The target was an HTH arsR-type domain-containing protein from unclassified Caldithrix, and its family is known for DNA-binding repressors that respond to metals. The binder was an antibody Fv, a VH paired with a VL, each numbered straight along its own chain.

Target sequence: MISDLHEFFKALGDFTRLRIINLLIHLPALNVNDLCAILNQPQSKISRHLNVLRNTKWVIFTRRDKWIYYKVNPEVNQLLLNVLKEIFQGHLQYESDLKNARSKYGNELMKKQIT

Starting design, VH and VL: VH: QVQLTESGPGLVAPSQSLSITCTVSGFSLTNYEVHWVRQPPGKGLEWLVVIPWDDDKSYNSALKSRLSISKDNSKSQVFLKMNSLQTDDTAMYYCAREGYEFYWGQGTTLTVSS VL: DIELTQSPATLSVTPGDSVSLSCRASQSVDDLLHWYQQKSHESPRLLIKYATQLVSGIPSRFSGSGSGTDFTLSINSVETEDFGMYFCQQILSQELTFGGGTKLEIK

This is the structural model for those sequences.
């Protein structure tokens, strides 16, 4: 259960974190390198924001070989995720991020969920 | 409420096989990973195997040849099998769910003795 | 793969004492380390997650610090229910590993 609601919602108050959440709602699990490439952002910045998202229970991670992959925490309310999907639609940056992800990772990303 | 309950044979002779069932509730096996971990009497914890939601299993490399894991999502059950048991396989066997954090079962004791 | 070395192996204390338990990793695990308490014949109980975060329902006398290779679990003013085993666990590598444990016992 998400027990610290103000910190949970406060995590949405950052542009980079919203871009990360948008990708993880629409795509299978992604690692730090995937996010850096898709968002065109440095690893230190992405890693810092992933730690905030992890600590506020927006995301969890799994291990595949030597890589850590992040996905939306299954405990996050699905209605909230659906509302976020609708809100992101039509906003240029978030649409561009999804296009960039599909361009770079295409069928392999959708097919395997990882890598 | 997340719960995990292990059930197994208790006592097994050397060279035989172990089968243990983990029955889970409060979460779906399609969303979370389940691990098996054992603890010999008076010793530390040893990770054995994980079965993730997408069935891409991973094993302790030293034990891989003797271990298998499977699950039945509809019955909310995870199954561990270990072959060629020896007396040093005597331990408490736990299943645990990993999500944001680990939730542990109560454990089941296996004694390997002739 | 990643070894966790806990020290000391045993701590003998009187209730009311404050203690620190050490866990050292053979390579950096960042903050991907958990602390557990285990009492005789019980399953592990999570105390501290991600090196420093107190788990809901755990008394505030427990705290965690460190990152990378050196981690500390602290207990301020030990109570009689705190006696037992304490383990660290790294969750960075796929082959998960645990420390050998520190036994906290009454003096």
């Amino acid at each position: 259960m998400i027990s610290d609601l103000h910190e949970f919602f406060k995590a949405l108050g950052d542009f980079t974190r919203l871009r990360i959440i948008n990708l993880l709602i629409h795509l299978p699990a992604l690692n730090v390198n995937d996010l850096c490439a898709i968002l065109n952002q440095p690893q230190s910045k992405i890693s810092r924001h992933l730690n905030v998202l992890r600590n506020t229970k927006w995301v969890i991670f799994t291990r595949r070989d030597k890589w850590i992959y992040y996905k939306v925490n299954p405990e996050v309310n699905q209605l909230l995720l659906n509302v976020l999907k609708e809100i992101f639609q039509g906003h240029l940056q978030y649409e561009s991020d999804l296009k960039n992800a599909r361009s770079k990772y295409g069928n392999e990303l959708m097919k395997k969920q990882i890598t | 409420q997340v719960q995990l309950t292990e059930s197994g044979p208790g006592l097994v002779a050397p060279s035989q096989s172990l089968s243990i069932t983990c029955t889970v509730s409060g979460f779906s096996l399609t969303n979370y990973e389940v691990h098996w971990v054992r603890q010999p009497p008076g010793k530390g914890l040893e990770w054995l195997v994980v079965i993730p939601w997408d069935d891409d299993k991973s094993y302790n490399s030293a034990l891989k040849s003797r271990l298998s894991i499977s699950k039945d999502n509809s019955k909310s059950q995870v199954f561990l099998k270990m072959n060629s048991l020896q007396t040093d396989d005597t331990a408490m066997y736990y299943c645990a769910r990993e999500g944001y954090e680990f939730y542990w079962g109560q454990g089941t004791t296996l004694t390997v003795s002739s | 793969d990643i070894e966790l070395t806990q020290s000391p192996a045993t701590l003998s204390v009187t209730p009311g004492d404050s203690v620190s338990l050490s866990c050292r990793a053979s390579q950096s695990v960042d903050d991907l380390l958990h602390w557990y308490q285990q009492k005789s014949h019980e399953s592990p109980r999570l105390l501290i997650k991600y090196a420093t975060q107190l788990v809901s329902g755990i008394p505030s006398r427990f705290s965690g610090s460190g990152s990378g290779t050196d981690f500390t679990l602290s207990i301020n003013s030990v109570e009689t229910e705190d006696f037992g085993m304490y383990f660290c666990q790294q969750i960075l590598s796929q082959e998960l590993t645990f420390g050998g444990g520190t036994k906290l016992e009454i003096k």

The structures were modelled, and every effect on binding described here came from a computed judgement of the interface, not from a laboratory measurement.

The starting design sat on a strongly basic surface of the target, made of one strand region, the loops beside it and a nearby helix. Acidic binder side chains met much of that charge: VH Asp54 and Asp56 paired with target Arg64, VH Glu98 with target Arg63, and VL Asp31 with target Arg54. Between them lay greasier contacts. VH Trp53 covered target Thr62 and Lys71, VH Tyr100 lay against target Arg54 and Lys57, and VL Leu32, Tyr50 and Ile91 gathered around target Phe61. This design was the first reference.

The first variant put tryptophan in place of VH Glu98, in CDR-H3, and lysine in place of VL Leu92, in CDR-L3. The pair was predicted to be severely damaging, and the reference stayed. Glu98 had formed a salt bridge with target Arg63, while Leu92 only grazed target Arg63 and Ile68. The model found no trustworthy placement for the variant, so its new contacts could not be read. Both swaps made the binder less acidic beside an arginine, which probably hurt, though their shares could not be separated.

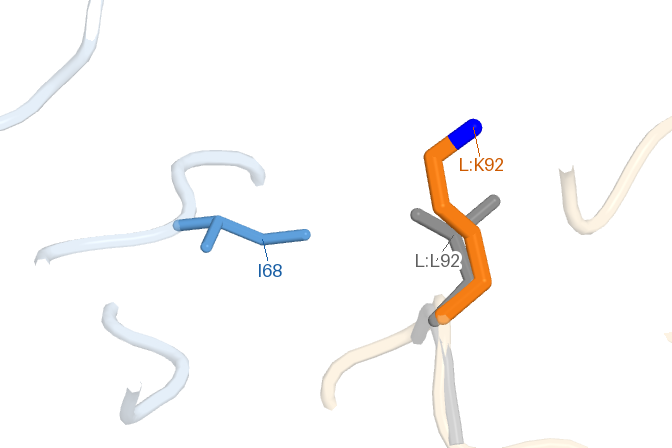
VL lysine in place of Leu92 laid onto the earlier design's pose, with the old side chain gray, the new one orange and target Ile68 blue. These views use one predicted model apiece and draw its polar contacts as dashes; the discussion ignores those that don't recur across predictions.

Another variant carried threonine in place of VH Glu33, in CDR-H1, and tryptophan in place of VH Tyr100, in CDR-H3. Predicted affinity fell sharply, and the reference was kept. Glu33 had hydrogen-bonded to target Thr62, and Tyr100 had covered target Arg54 and Lys57. No reliable pose emerged to show what replaced those contacts. Losing an acid on this basic surface was a plausible cause, but the larger ring at 100 could equally have been at fault.

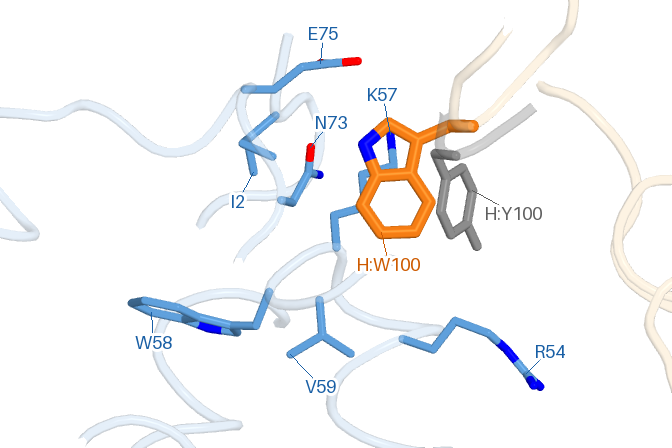
VH tryptophan in place of Tyr100, with target residues including Arg54, Lys57 and Trp58.

Two VL swaps came together here: tyrosine in place of Leu32, in CDR-L1, and isoleucine in place of Leu96, in CDR-L3. They were predicted to be tolerated, with essentially no change, and the reference was not replaced. Tyr32 still covered target Phe61, and it added contact with target Ile68 and hydrogen bonds to target Arg54 and Tyr70. Ile96 held the same place against target Arg63 as leucine had. The new polar contacts brought no predicted gain, perhaps because VL Gln94 lost its contact with target Arg63.

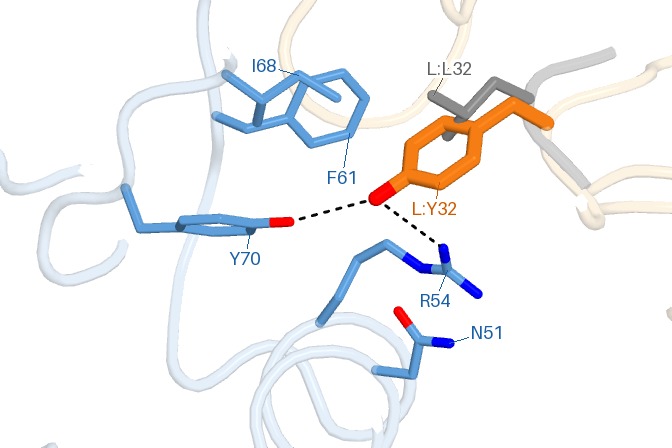
VL tyrosine in place of Leu32, with target Arg54, Phe61, Ile68 and Tyr70 among the residues drawn.

Leucine in place of VH Trp53, in CDR-H2, was joined by glutamate in place of VL Asp31, in CDR-L1. This variant was predicted to bind far more weakly, so the reference stood. Trp53 had spread over target Thr62 and Lys71, and Asp31 had paired with target Arg54. The new arrangement could not be modelled with confidence. Leucine offers less surface than tryptophan and no aromatic ring, a likely handicap, while the longer acid at VL 31 kept its charge but may also have fitted poorly.

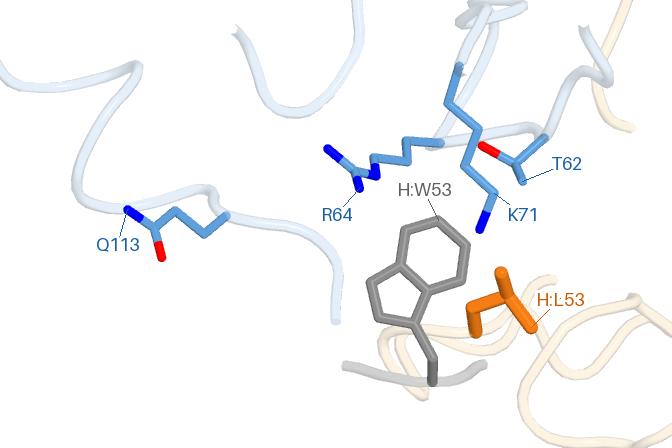
VH leucine in place of Trp53, with target Thr62, Arg64, Lys71 and Gln113.

In the following variant, asparagine stood in place of VH Asp56, in CDR-H2, and threonine in place of VH Tyr100. The modelled interface deteriorated badly, and the reference was unchanged. Asp56 had shared a salt bridge with target Arg64, and Tyr100 had lain on target Arg54 and Lys57. Again the model gave no dependable pose. Asparagine is neutral and could not have kept that salt bridge, which offers one likely reason; the effect of threonine remained tangled with it.

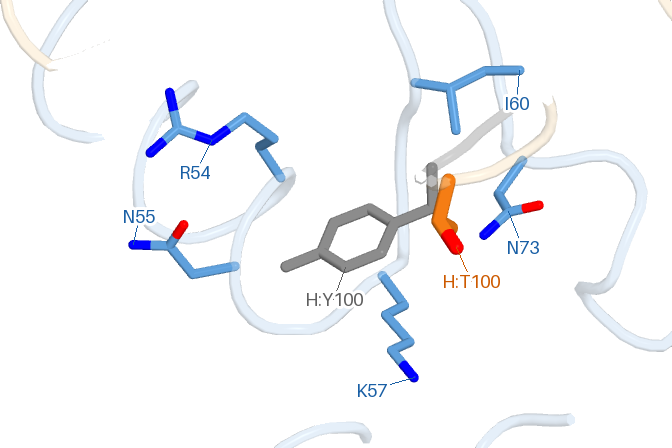
VH threonine in place of Tyr100 laid onto the earlier design's pose, with target Arg54, Lys57 and Ile60 among the residues drawn.

Proline in place of VH Gly99, in CDR-H3, was combined with threonine in place of VL Tyr50, in CDR-L2. Together they were predicted to be highly damaging, and the reference held. Gly99 had made only slight contact with target Ile60, whereas Tyr50 had covered target Arg54 and Phe61. The variant's own contacts were too uncertain to interpret. Proline is rigid and threonine lacks an aromatic ring, so either swap might have been responsible.

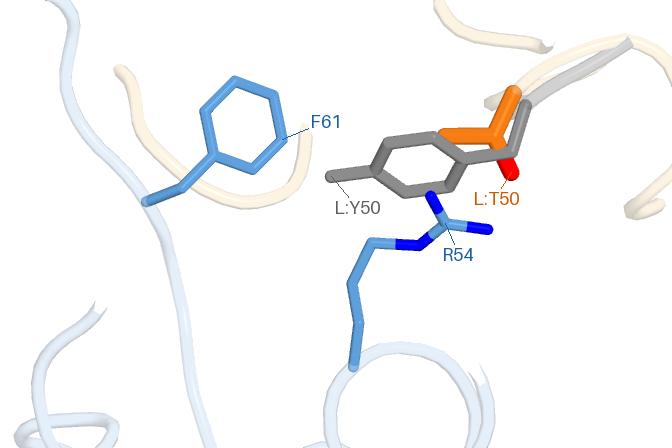
VL threonine in place of Tyr50 laid onto the earlier design's pose, beside target Arg54 and Phe61.

Two neighbors in CDR-H2 changed at once, with leucine in place of VH Pro52 and aspartate in place of VH Trp53. The variant was predicted to bind more weakly, and the reference remained. Leu52 gained contact with target Arg64, which proline had hardly met. Asp53 formed a salt bridge with target Lys71 but gave up tryptophan's cover over Thr62 and Lys71. The new charge pair seemingly did not repay the lost aromatic surface, although Leu52 may have contributed.

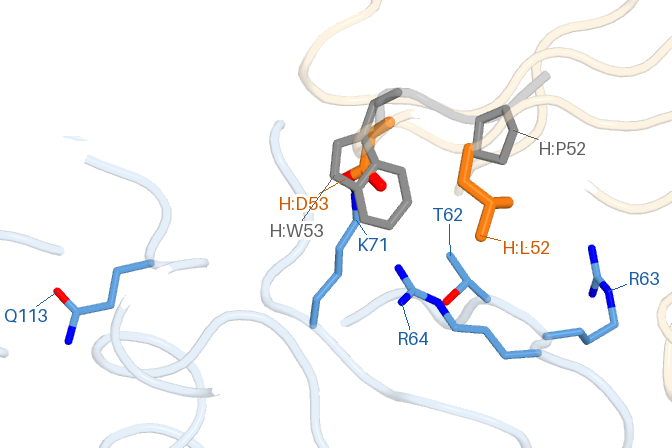
VH aspartate in place of Trp53 and leucine in place of Pro52, with target Thr62, Arg64 and Lys71 among the residues drawn.

Aspartate then took the place of both VH Glu98 and VL Gln94, one in each chain's third CDR. Predicted affinity fell steeply, and the reference stayed in use. Glu98 had paired with target Arg63, and Gln94 had rested against the same arginine. No confident structure showed where the aspartates went. Aspartate keeps glutamate's charge but is shorter, so reach may have mattered at VH 98; the added acid at VL 94 was an equally open suspect.

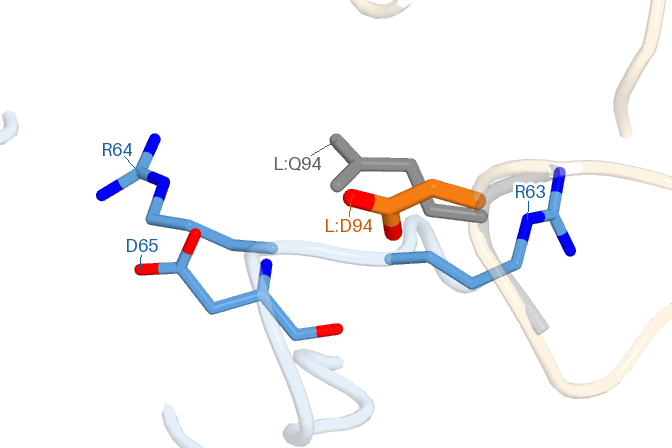
VL aspartate in place of Gln94, with target Arg63, Arg64 and Asp65.

This variant had serine in place of VH Asn31, in CDR-H1, and alanine in place of VH Pro52. The swaps were predicted to be advantageous, and the variant became the new reference. Ser31 kept the backbone hydrogen bond to target Lys71 and the contact with target Pro74. Ala52, like proline, hardly met target Arg64. Elsewhere, VL Gln94 gained contact with target Asp65. So little changed that the contacts did not really explain the improvement, nor show which swap brought it.

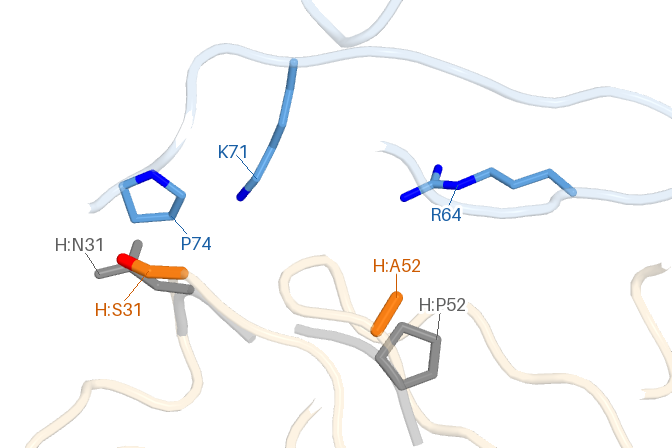
VH serine in place of Asn31 and alanine in place of Pro52, with target Arg64, Lys71 and Pro74.

Glutamine in place of VH Glu98 was paired with tryptophan in place of VL Gln94. The result was predicted to be severely harmful, and the reference was retained. Glu98 had held its salt bridge with target Arg63, while Gln94 had touched target Asp65 and hydrogen-bonded to its backbone. The variant's pose was too unsure to trace either change. Glutamine nearly matches glutamate in size but has no charge, so losing the salt bridge was a reasonable explanation, with bulky Trp94 a possible accomplice.

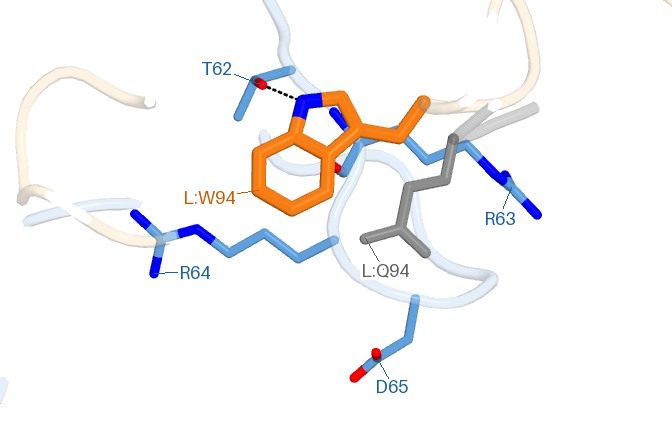
VL tryptophan in place of Gln94, with target Thr62, Arg63, Arg64 and Asp65.

Tyrosine in place of VL Leu32 returned, now with threonine in place of VL Leu92. The variant was predicted to bind far more weakly, and the reference was not displaced. Leu32 had covered target Phe61, and Leu92 had only skimmed target Arg63 and Ile68. No settled pose was available. Since Tyr32 had been harmless beside Ile96, suspicion shifted toward the polar, smaller Thr92, though the combination itself could have been the problem.

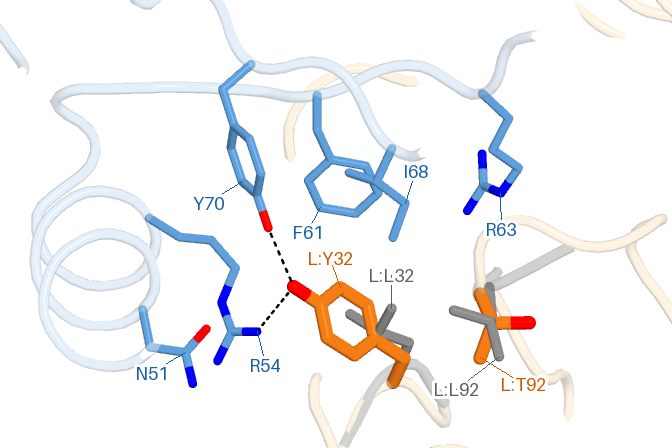
VL tyrosine in place of Leu32 and threonine in place of Leu92, with target Arg54, Phe61, Arg63 and Ile68 among the residues drawn.

Glycine in place of VH Tyr100 came with arginine in place of VL Gln94. The modelled interface improved, and this variant became the reference. Gly100 gave up tyrosine's cover over target Arg54 and Lys57, keeping only slight contact with target Phe61, and Arg94 lay against target Arg63. VL Leu32 also lost its contact with Phe61. In return, VH Tyr32 reached target Ile60 and hydrogen-bonded to target Asn73, while VH Arg97 paired with target Glu75. Those gains may have outweighed the losses, but neither swap could be credited alone.

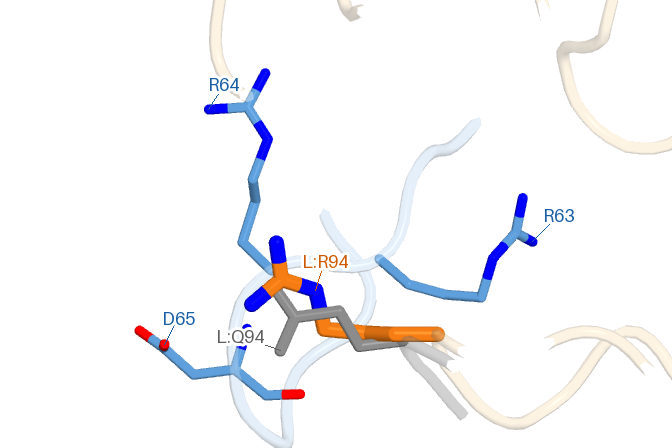
VL arginine in place of Gln94, with target Arg63, Arg64 and Asp65.

Aspartate in place of VH Glu33 was joined by glycine in place of VL Arg94. This was predicted to be helpful, and the variant became the new reference. Glu33 had hydrogen-bonded to target Thr62 and paired with target Arg63; Asp33 kept the first bond, added contact with Thr62 and hydrogen-bonded to the backbone of Arg63. Gly94 formed a backbone-to-backbone hydrogen bond with target Lys66. VH Trp53 gained target Pro28, though VH Tyr32 and Arg97 lost their bonds to target Asn73 and Glu75. Removing a positive charge from beside Arg63 probably helped, without ruling out a benefit from Asp33.

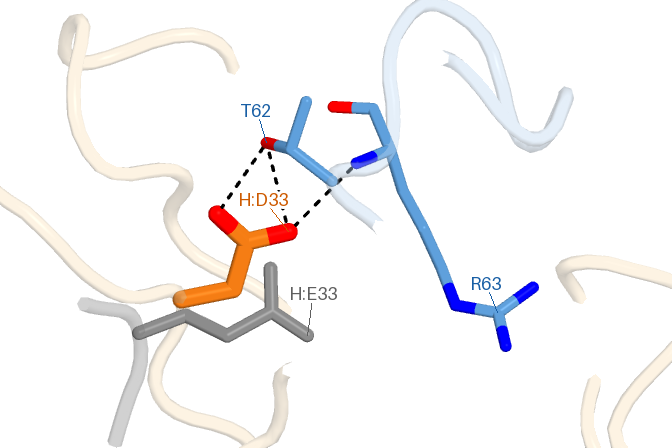
VH aspartate in place of Glu33, with target Thr62 and Arg63.

Isoleucine in place of VH Ser31 was tried with arginine in place of VL Gly94. Predicted affinity dropped heavily, and the reference stayed. Ile31 kept its backbone hydrogen bond to target Lys71 and its contact with target Pro74. Arg94 lay against target Arg63 and Arg64 and hydrogen-bonded to the backbone of Arg63, but the bond to target Lys66 was gone. VH Asp33, Asp56 and Ser58 also lost hydrogen bonds to the target's backbone. Crowding positive charge against two arginines was a likely cause, though greasy Ile31 was not cleared.

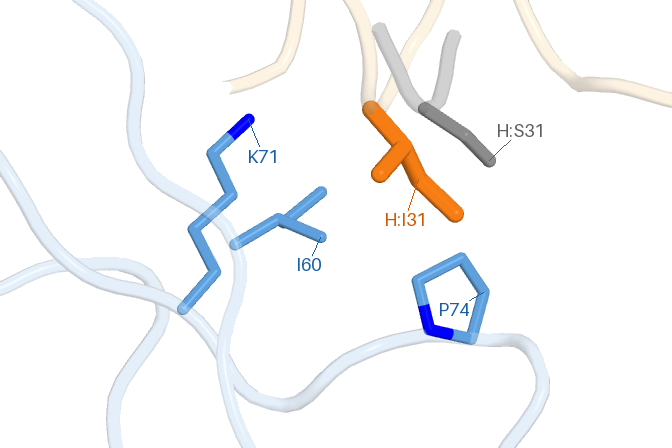
VH isoleucine in place of Ser31, with target Ile60, Lys71 and Pro74.

Serine replaced VH Tyr32, in CDR-H1, while glycine took the place of VH Arg97, in CDR-H3. The variant was predicted to be severely damaging, and the reference was kept. Tyr32 had covered target Ile60 and Pro74; Arg97 had hardly met target Glu75. The model offered no clear pose for the replacements. Serine is far smaller than tyrosine and has no ring, so lost cover was the simpler inference, with Arg97's part unresolved.

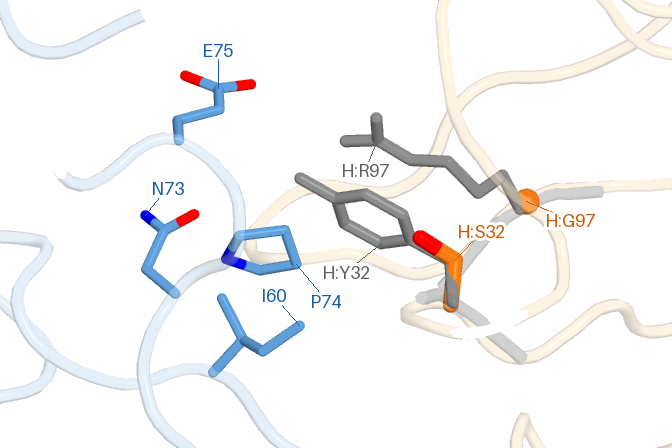
VH serine in place of Tyr32 and glycine in place of Arg97 laid onto the earlier design's pose, with target Ile60, Asn73, Pro74 and Glu75.

Serine in place of VH Gly99 accompanied tyrosine in place of VH Gly100. The pair was predicted to be harmful, and the reference did not change. Ser99 preserved the backbone-to-backbone hydrogen bond with target Phe61 and gained contact with target Ile60. Tyr100 covered target Lys57 and Ile60, where glycine had barely reached Phe61. More contact thus went with a weaker prediction; added bulk may have carried a cost that the contacts did not show.

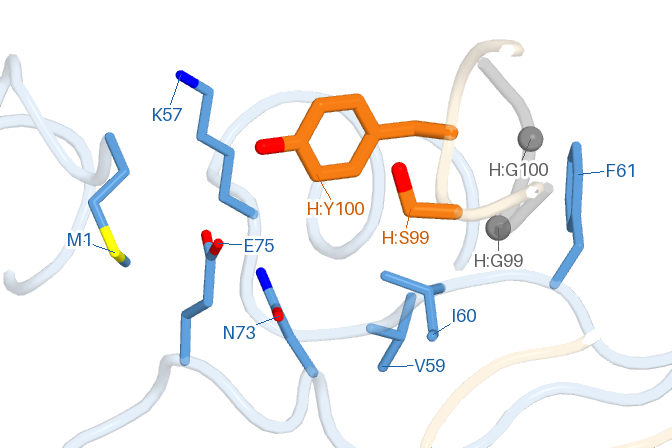
VH tyrosine in place of Gly100 and serine in place of Gly99, with target Lys57, Ile60 and Phe61 among the residues drawn.

The same two CDR-H3 positions were swapped to aspartate in place of VH Gly99 and phenylalanine in place of VH Gly100. The modelled interface deteriorated greatly, leaving the reference in place. Asp99 touched target Ile60 and kept the backbone bond with Phe61, and Phe100 covered target Lys57 and Ile60. Meanwhile VH Asp56 lost its bond to the backbone of target Asp65, and VH Ser58 lost its contacts with target Lys66. Larger side chains here may have disturbed those neighbors.

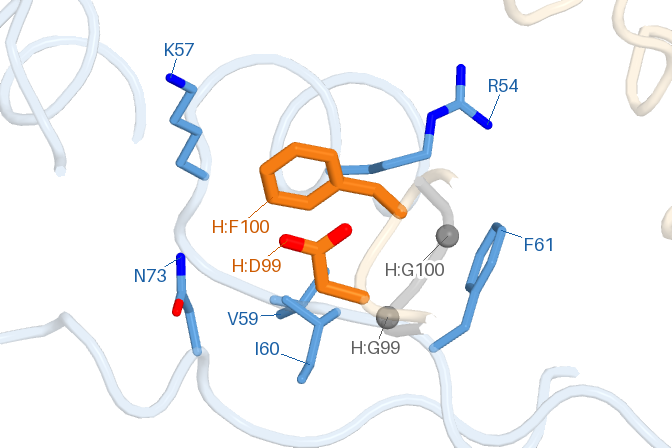
VH phenylalanine in place of Gly100 and aspartate in place of Gly99, with target Lys57, Ile60 and Phe61 among the residues drawn.

Glutamate in place of VH Trp53 was coupled with tryptophan in place of VL Leu92. The variant was predicted to bind far more weakly, and the reference was retained. Trp53 had covered target Pro28, Thr62 and Lys71 and hydrogen-bonded to Thr62. Glu53 paired with Lys71 and still touched Thr62, but lost the rest. Trp92 only skimmed target Ile68, and several contacts with target Lys66 vanished. As with aspartate earlier, a charge pair seemed a poor substitute for the aromatic surface, though Trp92 shared the blame.

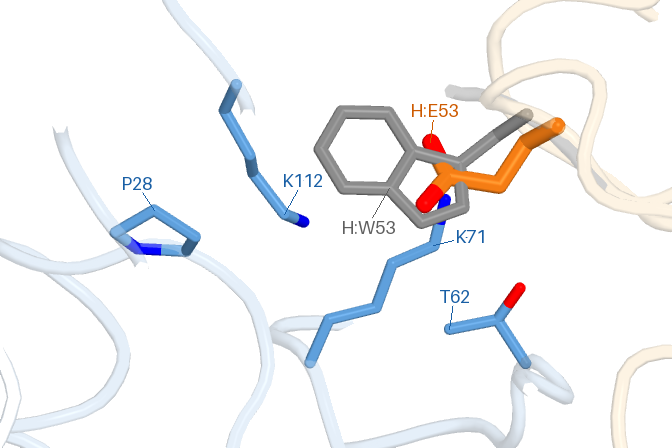
VH glutamate in place of Trp53, with target Pro28, Thr62, Lys71 and Lys112.

No later variant displaced the reference set by Asp33 and Gly94, so it was the overall best, predicted to bind far more tightly than the starting design. It differed from the start by VH Ser31, Asp33, Ala52 and Gly100, and by VL Gly94.

Final design, VH and VL: VH: QVQLTESGPGLVAPSQSLSITCTVSGFSLTSYDVHWVRQPPGKGLEWLVVIAWDDDKSYNSALKSRLSISKDNSKSQVFLKMNSLQTDDTAMYYCAREGGEFYWGQGTTLTVSS VL: DIELTQSPATLSVTPGDSVSLSCRASQSVDDLLHWYQQKSHESPRLLIKYATQLVSGIPSRFSGSGSGTDFTLSINSVETEDFGMYFCQQILSGELTFGGGTKLEIK

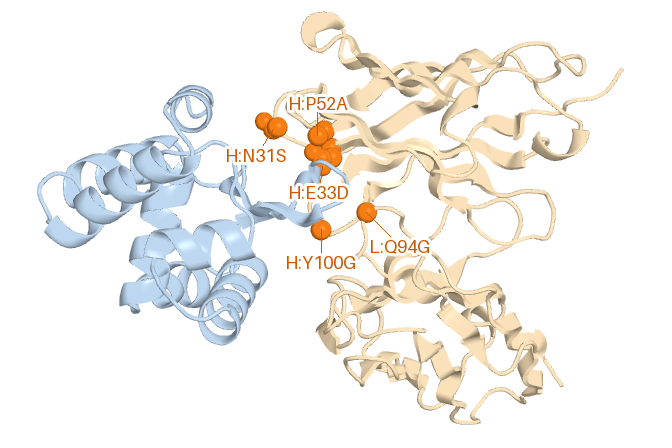
The whole final complex, with the target pale blue, the binder pale orange and the side chains that differ from the start shown as orange spheres.

What did this target want from a binder? Above all, the predictions favored acids facing its basic surface. VH Glu98 faced Arg63, and tryptophan, aspartate and glutamine there all sat in much weaker variants, so both charge and length seemed worth keeping, although each came with a second swap. VH Asp56 and VL Asp31 looked similarly valuable on thinner evidence, and VH Asp54, which paired with Arg64, was never varied. At VH 33, the predictions favored a short acid that could bond near Thr62 and Arg63.

They also favored broad aromatic side chains at VH 53, over Pro28, Thr62 and Lys71, and at VH 32, over Ile60 and Pro74. Leucine or an acid at 53 never appeared in a successful variant. VL Tyr50 probably belonged in this group, and VL 32 accepted leucine or tyrosine against Phe61, at least in one setting.

Small residues were favored at VH 31, 52, 99 and 100 and at VL 94, where glycine's backbone could bond to Lys66. Threonine at VH 100 did poorly alongside another swap, so small size alone was no guarantee. VL Leu92 was best left alone: lysine, threonine and tryptophan all accompanied large predicted losses, for reasons its slight contacts did not reveal. The main things to avoid were extra positive charge near Arg63 and Arg64, neutral replacements for the pairing acids, and bulk in CDR-H3 added merely to gain contact. Because the swaps came in pairs, these remained preferences of the predictions, not proven rules.